# Designing a minibinder for an arginine-rich site

Arginine is the signature residue of this site on a DUF1062 domain-containing protein, recurring across its helix, strands and loops. The binder is a 75-residue miniprotein that meets it mainly through its third helix. All structures and binding effects described here come from computational prediction, not from experiments.

Target sequence: MRSSHWNRCTSVSETWVVVPTCLPTILRRCHRCASGRFRANGKFRVNANHKLLDAWLLALCNACGDTTKLTVLERMNVRSVQPEFLNLLHANDLGLAAELLQDPVVRRRNRIALDWDNAWRLDGGASDRPNRSDRPDWPDWPLPPQGESIEISVRFGARIPVRPDRLIAEGFGLSRAGVERLLAEGNLVSTVRLSGRLSGDFTFTLKR

Starting binder: MNKEEMIKILEELMSQYTEPEFQELFNEMLEIIKKFDSLNEVDKEIAVGKFEELIEDVEMLAEELGLEFDLSALR

The two are predicted to dock like this:
Amino acid sequence: MRSSHWNRCTSVSETWVVVPTCLPTILRRCHRCASGRFRANGKFRVNANHKLLDAWLLALCNACGDTTKLTVLERMNVRSVQPEFLNLLHANDLGLAAELLQDPVVRRRNRIALDWDNAWRLDGGASDRPNRSDRPDWPDWPLPPQGESIEISVRFGARIPVRPDRLIAEGFGLSRAGVERLLAEGNLVSTVRLSGRLSGDFTFTLKR
Amino acid sequence: MNKEEMIKILEELMSQYTEPEFQELFNEMLEIIKKFDSLNEVDKEIAVGKFEELIEDVEMLAEELGLEFDLSALR
């Protein structure tokens, strides 16, 4: 490689922001019906007996409406619970509910998993610009011409796990199968794994 | 995610992480795989969700121990 052949590569740069929209779906077997999907709306139940507190986050079966309880505090000495935390429980704070569901200790204690697929949106992608007449005139959009690239910086408005293939599909207005093809053909280059779930900022590049 | 994908992921994780701290997590992942074909469709969905959370638990443990976490080879 000769140093005298340094050429500036043309790139287009965009920023996409993952923004939470609601609480995630809770995956747990319903004891009343055949469903395995629950929703929480931020309601807590707190019970005090002498100096011991119990607290639960309530969730309702998406199919039959039956209530399940997710343990938040179990026989905790009242002096060991911070007053601010107790105030948030009594206020039915949605932010606290979201934070608790994101805590792996809480999830393991309650034997639940989460599904975030319908609890976030992407600012700055194709859905934010439904009429894309101003994008580059590339016949194979979103693939840029040879020697050009699109660099996407993804930022998280909250630390929630999202599937990168769905995120990329929403950002470019593609099917998930379209994103899988881009991955298989080597058109998506990333310093982080693009499978599984991600909850922190990352950057990837789309190229031919 | 299907059973074959879960097996490949667990095999890759076990090859990358030989430290004893991971063994409980790997055992939990293996138990999901062993039971998978006997589950009805709702329980399969829940099991996939739990498996994906266990992958994150491996990542968190690796980070806590100062190890790198990389499954890019599996796509």
């Amino acid at each position: 490689m000769r140093s005298s052949h340094w050429n500036r590569c043309t790139s287009v740069s965009e920023t996409w922001v993952v923004v939470p929209t609601c609480l995630p779906t809770i995956l747990r077997r319903c004891h009343r019906c055949a469903s395995g999907r629950f929703r929480a709306n931020g309601k807590f139940r707190v019970n005090a007996n002498h100096k011991l507190l119990d607290a639960w986050l309530l969730a309702l079966c998406n199919a039959c409406g039956d209530t399940t309880k997710l343990t938040v505090l179990e026989r905790m000495n009242v002096r060991s619970v911070q007053p601010e935390f107790l105030n948030l429980l009594h206020a039915n704070d949605l932010g606290l509910a979201a934070e608790l569901l994101q805590d792996p200790v809480v999830r393991r204690r309650n034997r639940i998993a989460l599904d975030w697929d319908n609890a976030w949106r992407l600012d700055g992608g194709a859905s934010d610009r439904p009429n894309r007449s101003d994008r580059p005139d590339w016949p194979d959009w979103p693939l840029p011409p040879q020697g050009e690239s699109i660099e996407i910086s993804v930022r998280f408005g909250a630390r929630i796990p999202v599937r990168p293939d769905r995120l990329i599909a929403e950002g470019f207005g593609l099917s998930r199968a379209g994103v899988e093809r881009l991955l298989a053909e080597g058109n998506l280059v990333s310093t982080v794994r693009l499978s599984g779930r991600l909850s922190g900022d990352f950057t990837f590049t789309l190229k031919r | 995610m299907n059973k074959e994908e879960m097996i490949k992921i667990l095999e890759e994780l076990m090859s990358q992480y030989t430290e004893p701290e991971f063994q409980e997590l790997f055992n939990e992942m293996l138990e999901i795989i062993k039971k998978f074909d006997s589950l009805n469709e709702v329980d399969k969905e829940i099991a996939v969700g739990k498996f994906e959370e266990l992958i994150e638990d491996v990542e968190m443990l690796a980070e806590e121990l100062g190890l790198e976490f990389d499954l890019s080879a599996l796509r």

Each trial is built on, and compared with, the best design so far, called the incumbent. Substituted residues are always the binder's, and the residues they contact are the target's.

## The binder's periphery

Trial 1. E59, in helix 3, has no lasting contact with the target. Does E59D make this a better binder?

Result: No, it is predicted to be about the same, and the incumbent stays. D59 keeps the charge and likewise finds no partner.

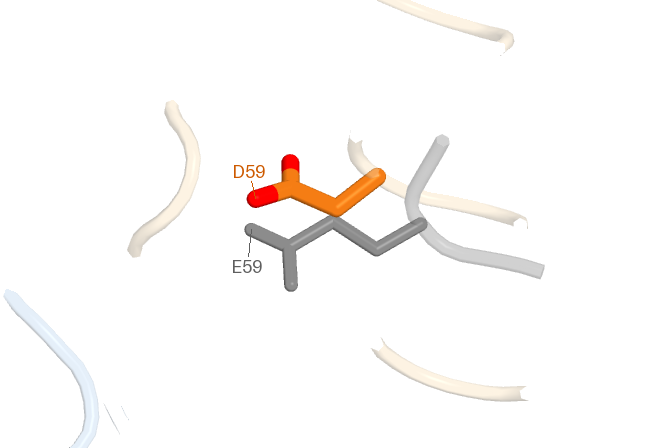
E59D, with the old side chain gray and the new one orange; target residues, blue in these close-ups, are too distant to appear. Each close-up shows one of several predicted models, with close polar atoms joined by dashes; the text counts only contacts that most of the models share.

Trial 2. L39 sits in a loop, without steady contact with the target. Does L39M weaken the interaction?

Result: No, the modelled interaction tightens, and L39M is carried forward. M39 makes no steady contact either, so the contacts leave the gain unexplained.

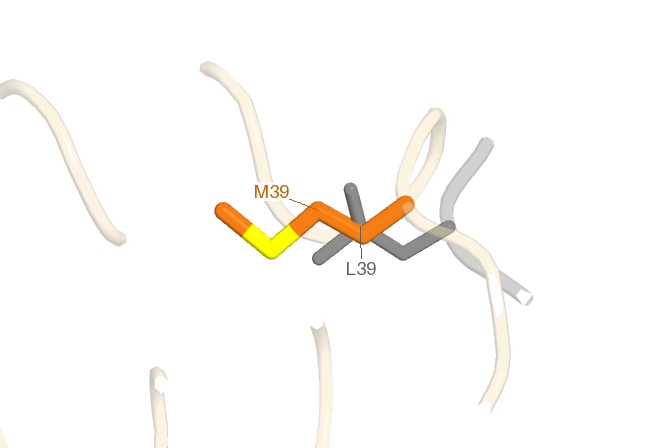
L39M, with no target residue near enough to draw.

## Helix 3 and the facing arginines

Trial 3. E52 forms salt bridges with R163 and R197. With E52K, does the binder become less sticky toward the target?

Result: Yes, far less sticky in the prediction, which no longer places the binder reliably. Lysine gives up the salt bridges and, in this design, probably brings positive charge close to the arginines.

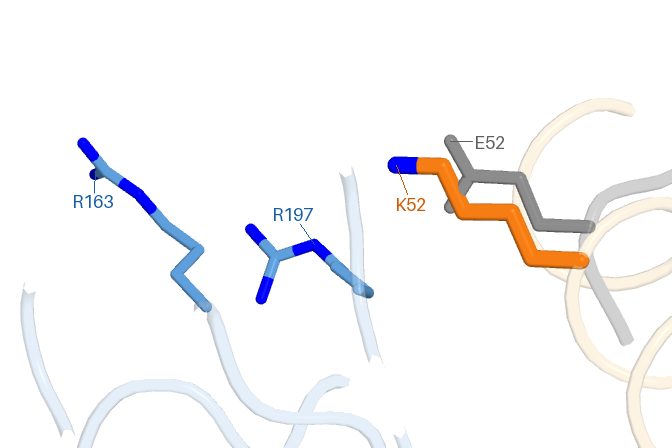
E52K beside target R163 and R197.

Trial 4. Early in helix 3, V42 grazes A34, S35 and G36, while I46 rests against L27, R28 and R29. Does V42D/I46M improve the binder?

Result: No, it is predicted to be much worse, with no dependable binding arrangement. Aspartate may be poorly accommodated, or methionine may fit less snugly than branched isoleucine; the trial cannot separate the two.

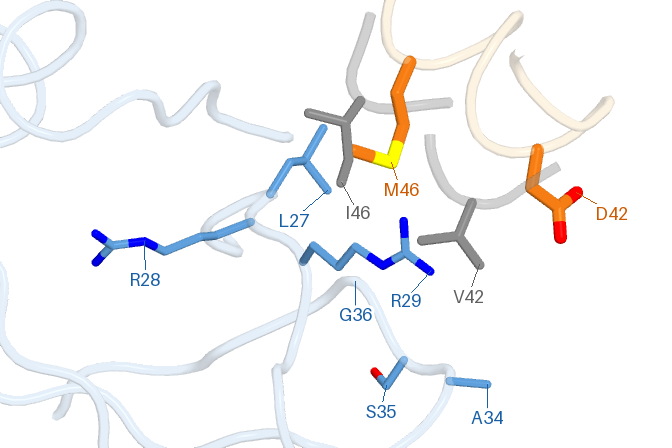
V42D/I46M laid onto the earlier pose, with target L27, R28, R29, A34, S35 and G36.

Trial 5. The incumbent's E52 still pairs with R163 and R197. Does E52R weaken the interaction?

Result: Yes, the computed interaction weakens, and the substitution is dropped. R52 lies near R163, so repulsion plausibly replaces attraction.

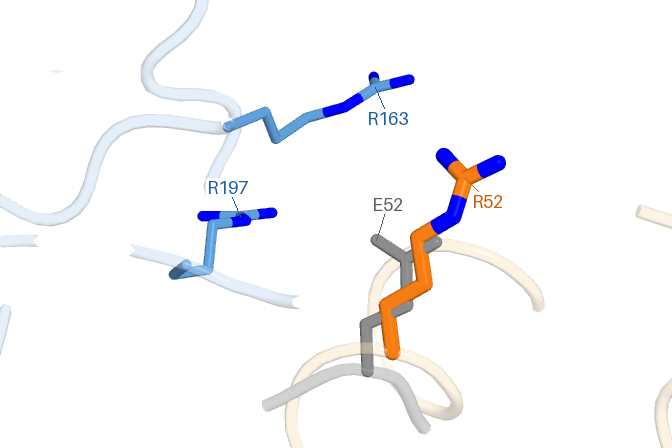
E52R with target R163 and R197.

Trial 6. E53 lies against R107 and A113, forms a salt bridge with R107 and hydrogen-bonds to the L114 backbone. Is the binder less sticky with E53D?

Result: No, it is expected to be about equally sticky, and E53 stays. D53 preserves the salt bridge, the hydrogen bond and the A113 contact, suggesting that a shorter acid can do the same job.

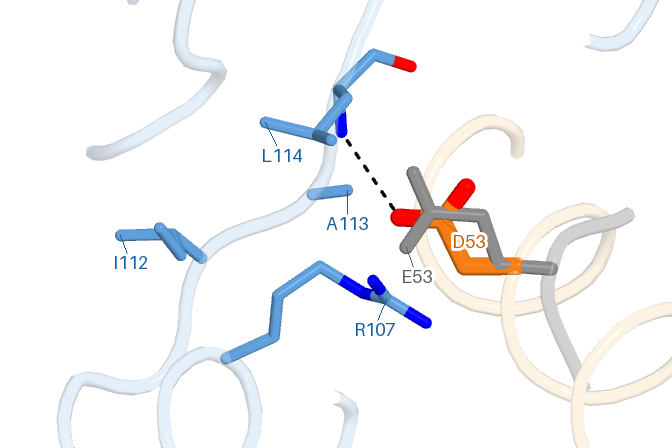
E53D among target R107, I112, A113 and L114.

Trial 7. E56, in the middle of helix 3, only brushes R197 and S199. Does E56P make a better binder?

Result: No, a far worse one by prediction, and its position on the target becomes uncertain. Proline lacks the backbone hydrogen that a helix needs, so it probably distorts the main binding helix.

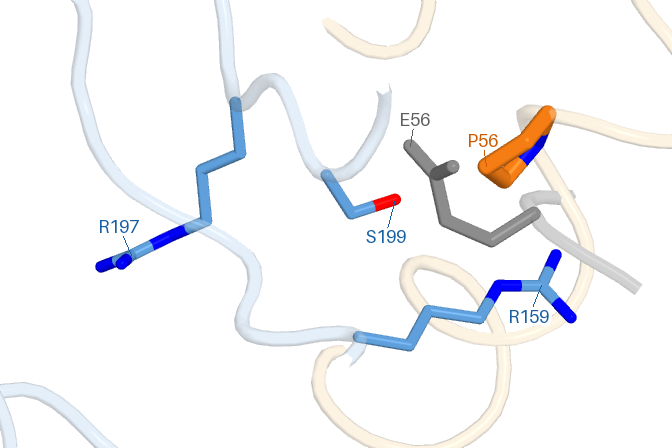
E56P near target R159, R197 and S199.

Trial 8. E52 pairs with R163 and R197, while E53 engages R107, A113 and L114. Does E52T/E53Q weaken the interaction?

Result: No, the modelled interaction is essentially unaffected, and the incumbent stands. T52 just reaches R197. Q53 stays against R107 and A113 and hydrogen-bonds to the I112 backbone.

Elsewhere, binder D57 loses its salt bridge to R108, but E24 pairs with R108, E63 pairs with R159, and E56 meets P161. These gains may offset the two lost charges.

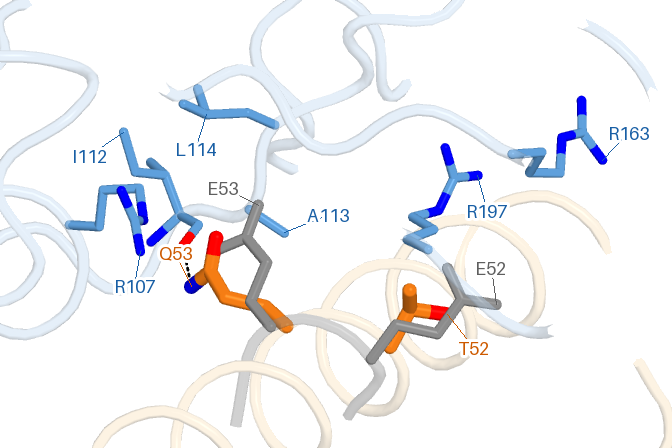
E52T/E53Q with target R107, I112, A113, L114, R163 and R197.

Trial 9. E53 is held between R107, A113 and the L114 backbone. Does E53K leave the binder less sticky?

Result: Yes, it is predicted to be much less sticky, and no trustworthy pose emerges. Lysine probably repels R107 and cannot accept a backbone hydrogen bond, which glutamate, aspartate and glutamine all can.

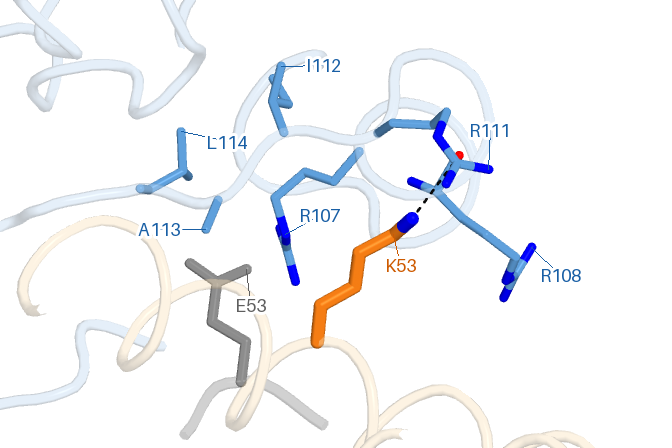
E53K facing target R107, R108, R111, I112, A113 and L114.

## The binder's tail and the flanks of the site

Trial 10. R75, at the binder's C-terminus, skims G196 and R197. Is the binder better with R75K?

Result: No, the prediction is about the same, so R75 remains. K75 lightly touches S195, and swapping one positive residue for another at this edge seems to matter little.

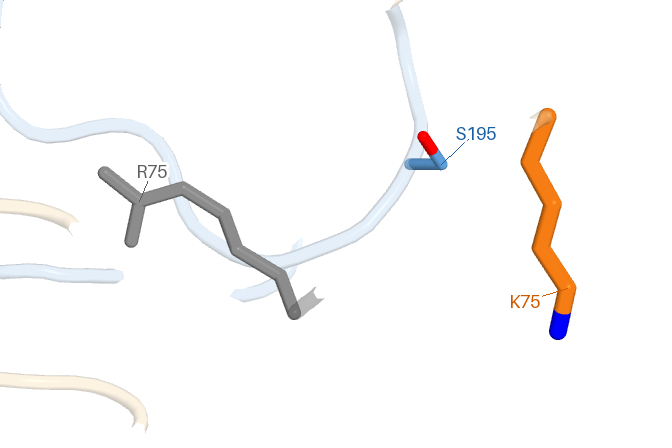
R75K near target S195, with the old binder laid onto the new pose.

Trial 11. E28, in helix 2, is in faint contact with R108. E45, in helix 3, forms a salt bridge with R37 but also lies near the like-charged D115. Does E28K/E45T weaken the interaction?

Result: Yes, greatly in the model, which cannot settle on a placement. A positive charge near R108, the loss of the acid facing R37, or both could be responsible.

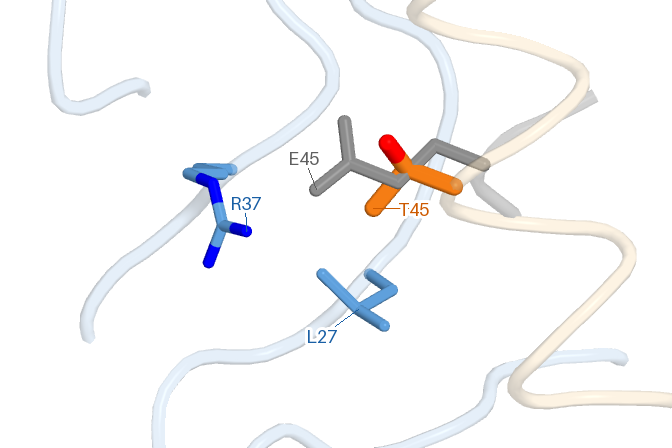
The E45T substitution with target L27 and R37.

Trial 12. I46 nestles against L27, R28 and R29, while D57 touches P104 and forms salt bridges with R107 and R108. Does I46F/D57V make the binder less sticky?

Result: Yes, far less by prediction, with the docking left in doubt. Phenylalanine may be too bulky, and valine cannot form salt bridges, but neither effect is isolated.

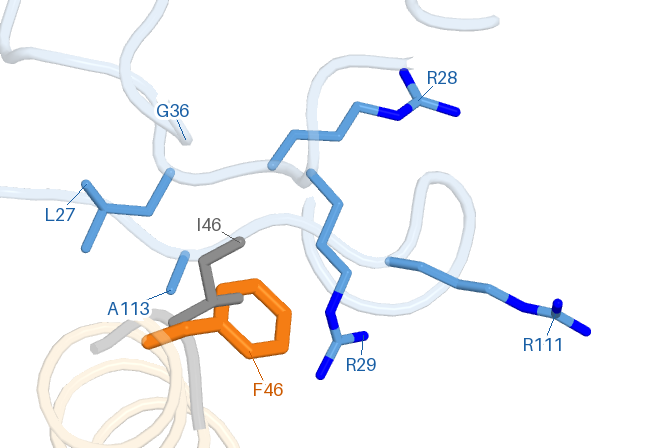
The I46F substitution among target L27, R28, R29, G36, R111 and A113.

## The surfaces around P161 and A113

Trial 13. E56 makes only glancing contact with R197 and S199. Does E56Y make a better binder?

Result: Yes, a far better one in the prediction, and it becomes the incumbent. Y56 presses against P161, R197 and S199 and hydrogen-bonds to S199. An aromatic ring suits proline and arginine surfaces, and the hydroxyl offers a polar anchor, which together probably explain the gain.

Binder E24 also pairs with R108, E59 pairs with R193, and I46 reaches G36. The E45–R37 and D57–R108 salt bridges disappear.

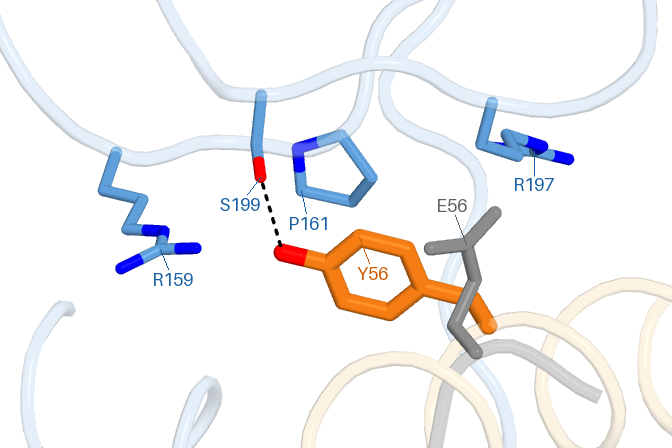
E56Y with target R159, P161, R197 and S199.

Trial 14. K50, in helix 3, leans on A113 and hydrogen-bonds to the I112 backbone. E52 pairs with R163 and R197. Does K50M/E52K weaken the interaction?

Result: No, the computed interaction tightens, and both substitutions are carried forward. M50 lies along R111, I112 and A113, while K52 has no steady partner. Binder L25 meets R108, V42 meets R29, and E45 regains R37, though I46 leaves G36 and R75 leaves R193.

Methionine plausibly suits this patch by offering a nonpolar surface without lysine's charge, but the credit cannot be divided. E52K alone was predicted to be very damaging before Y56 and M50 were present, so its effect appears to depend on its surroundings.

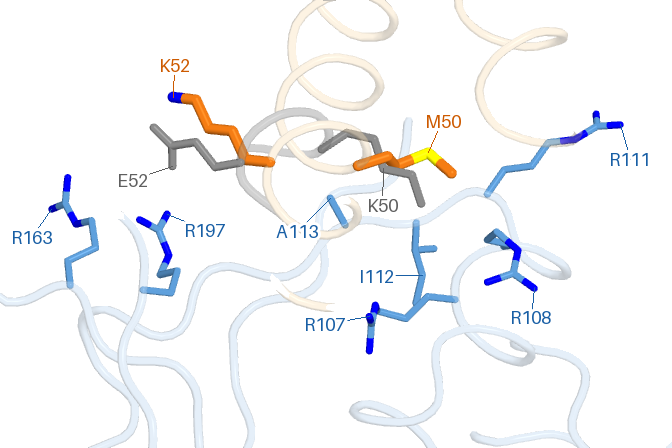
K50M/E52K with target R107, R108, R111, I112, A113, R163 and R197.

Trial 15. M50 covers R111, I112 and A113, while Y56 engages P161, R197 and S199. Is the binder less sticky with M50F/Y56D?

Result: Yes, it is expected to be far less sticky, and the pair is discarded. F50 keeps methionine's partners. D56 touches R197 and forms a salt bridge with it, but loses P161 and S199.

The pose shifts: binder L25 and E28 leave R108, V42 leaves R29, and R75 hydrogen-bonds to the L194 backbone. Losing the tyrosine is a likely cause, though F50 may contribute.

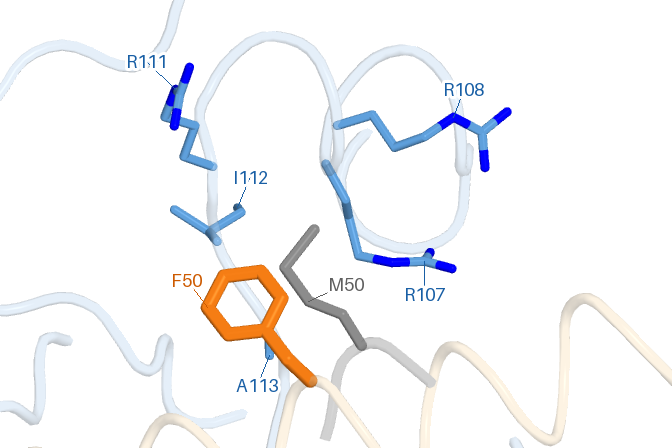
The M50F substitution against target R107, R108, R111, I112 and A113.

Trial 16. Y56 sits on P161, R197 and S199 and hydrogen-bonds to the serine. Does Y56G improve the binder?

Result: No, it is predicted to be far worse, so Y56 stays. G56 scarcely reaches R159 and S199. Binder M60 gains P104, but E59 loses R193, and L74 loses R193 and S195. This lone substitution supports the value of the tyrosine, although glycine may also loosen the helix.

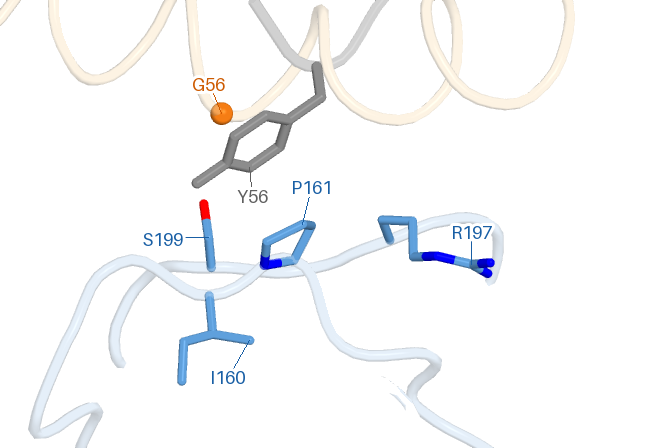
Y56G near target I160, P161, R197 and S199.

## The whole interface

The best design comes from trial 14 and carries L39M/K50M/E52K/E56Y. It is predicted to bind far better than the starting design, with a confidently modelled interface.

Final binder: MNKEEMIKILEELMSQYTEPEFQELFNEMLEIIKKFDSMNEVDKEIAVGMFKELIYDVEMLAEELGLEFDLSALR

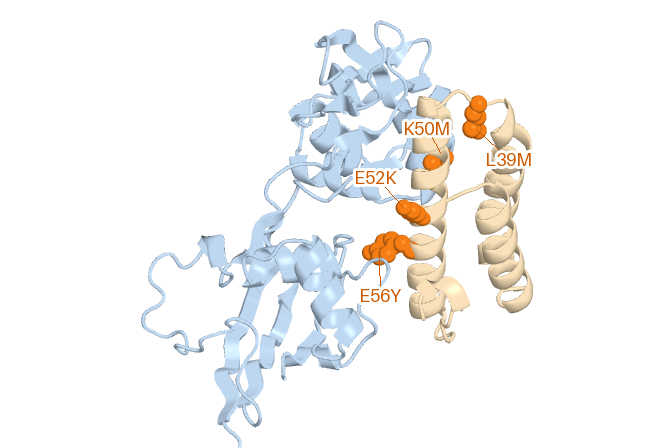
The final complex, with the target pale blue, the binder pale orange and the side chains that differ from the start as orange spheres.

What does this target want from a binder? The predictions favor an intact helix 3 that combines close packing with acidic side chains. The clearest preference is for tyrosine at binder position 56, against target P161, R197 and S199. Methionine at 50 and isoleucine at 46 cover the region of target L27–R29 and R111–A113, though neither position is tested alone. Position 53 favors a hydrogen-bond acceptor beside target R107: glutamate, aspartate or, at least alongside T52, glutamine.

Around these, binder E28, D43, E45, D57, E59 and E63 pair with target R108, R29, R37, R107, R193 and R159, respectively. Binder L25, V42 and L74 add packing at the edges.

The predictions disfavor proline or glycine at 56 and lysine at 53. Positive charge at 52 is costly on its own in the earlier design, yet tolerated alongside M50 and Y56, so each charge is best judged together with its neighbours.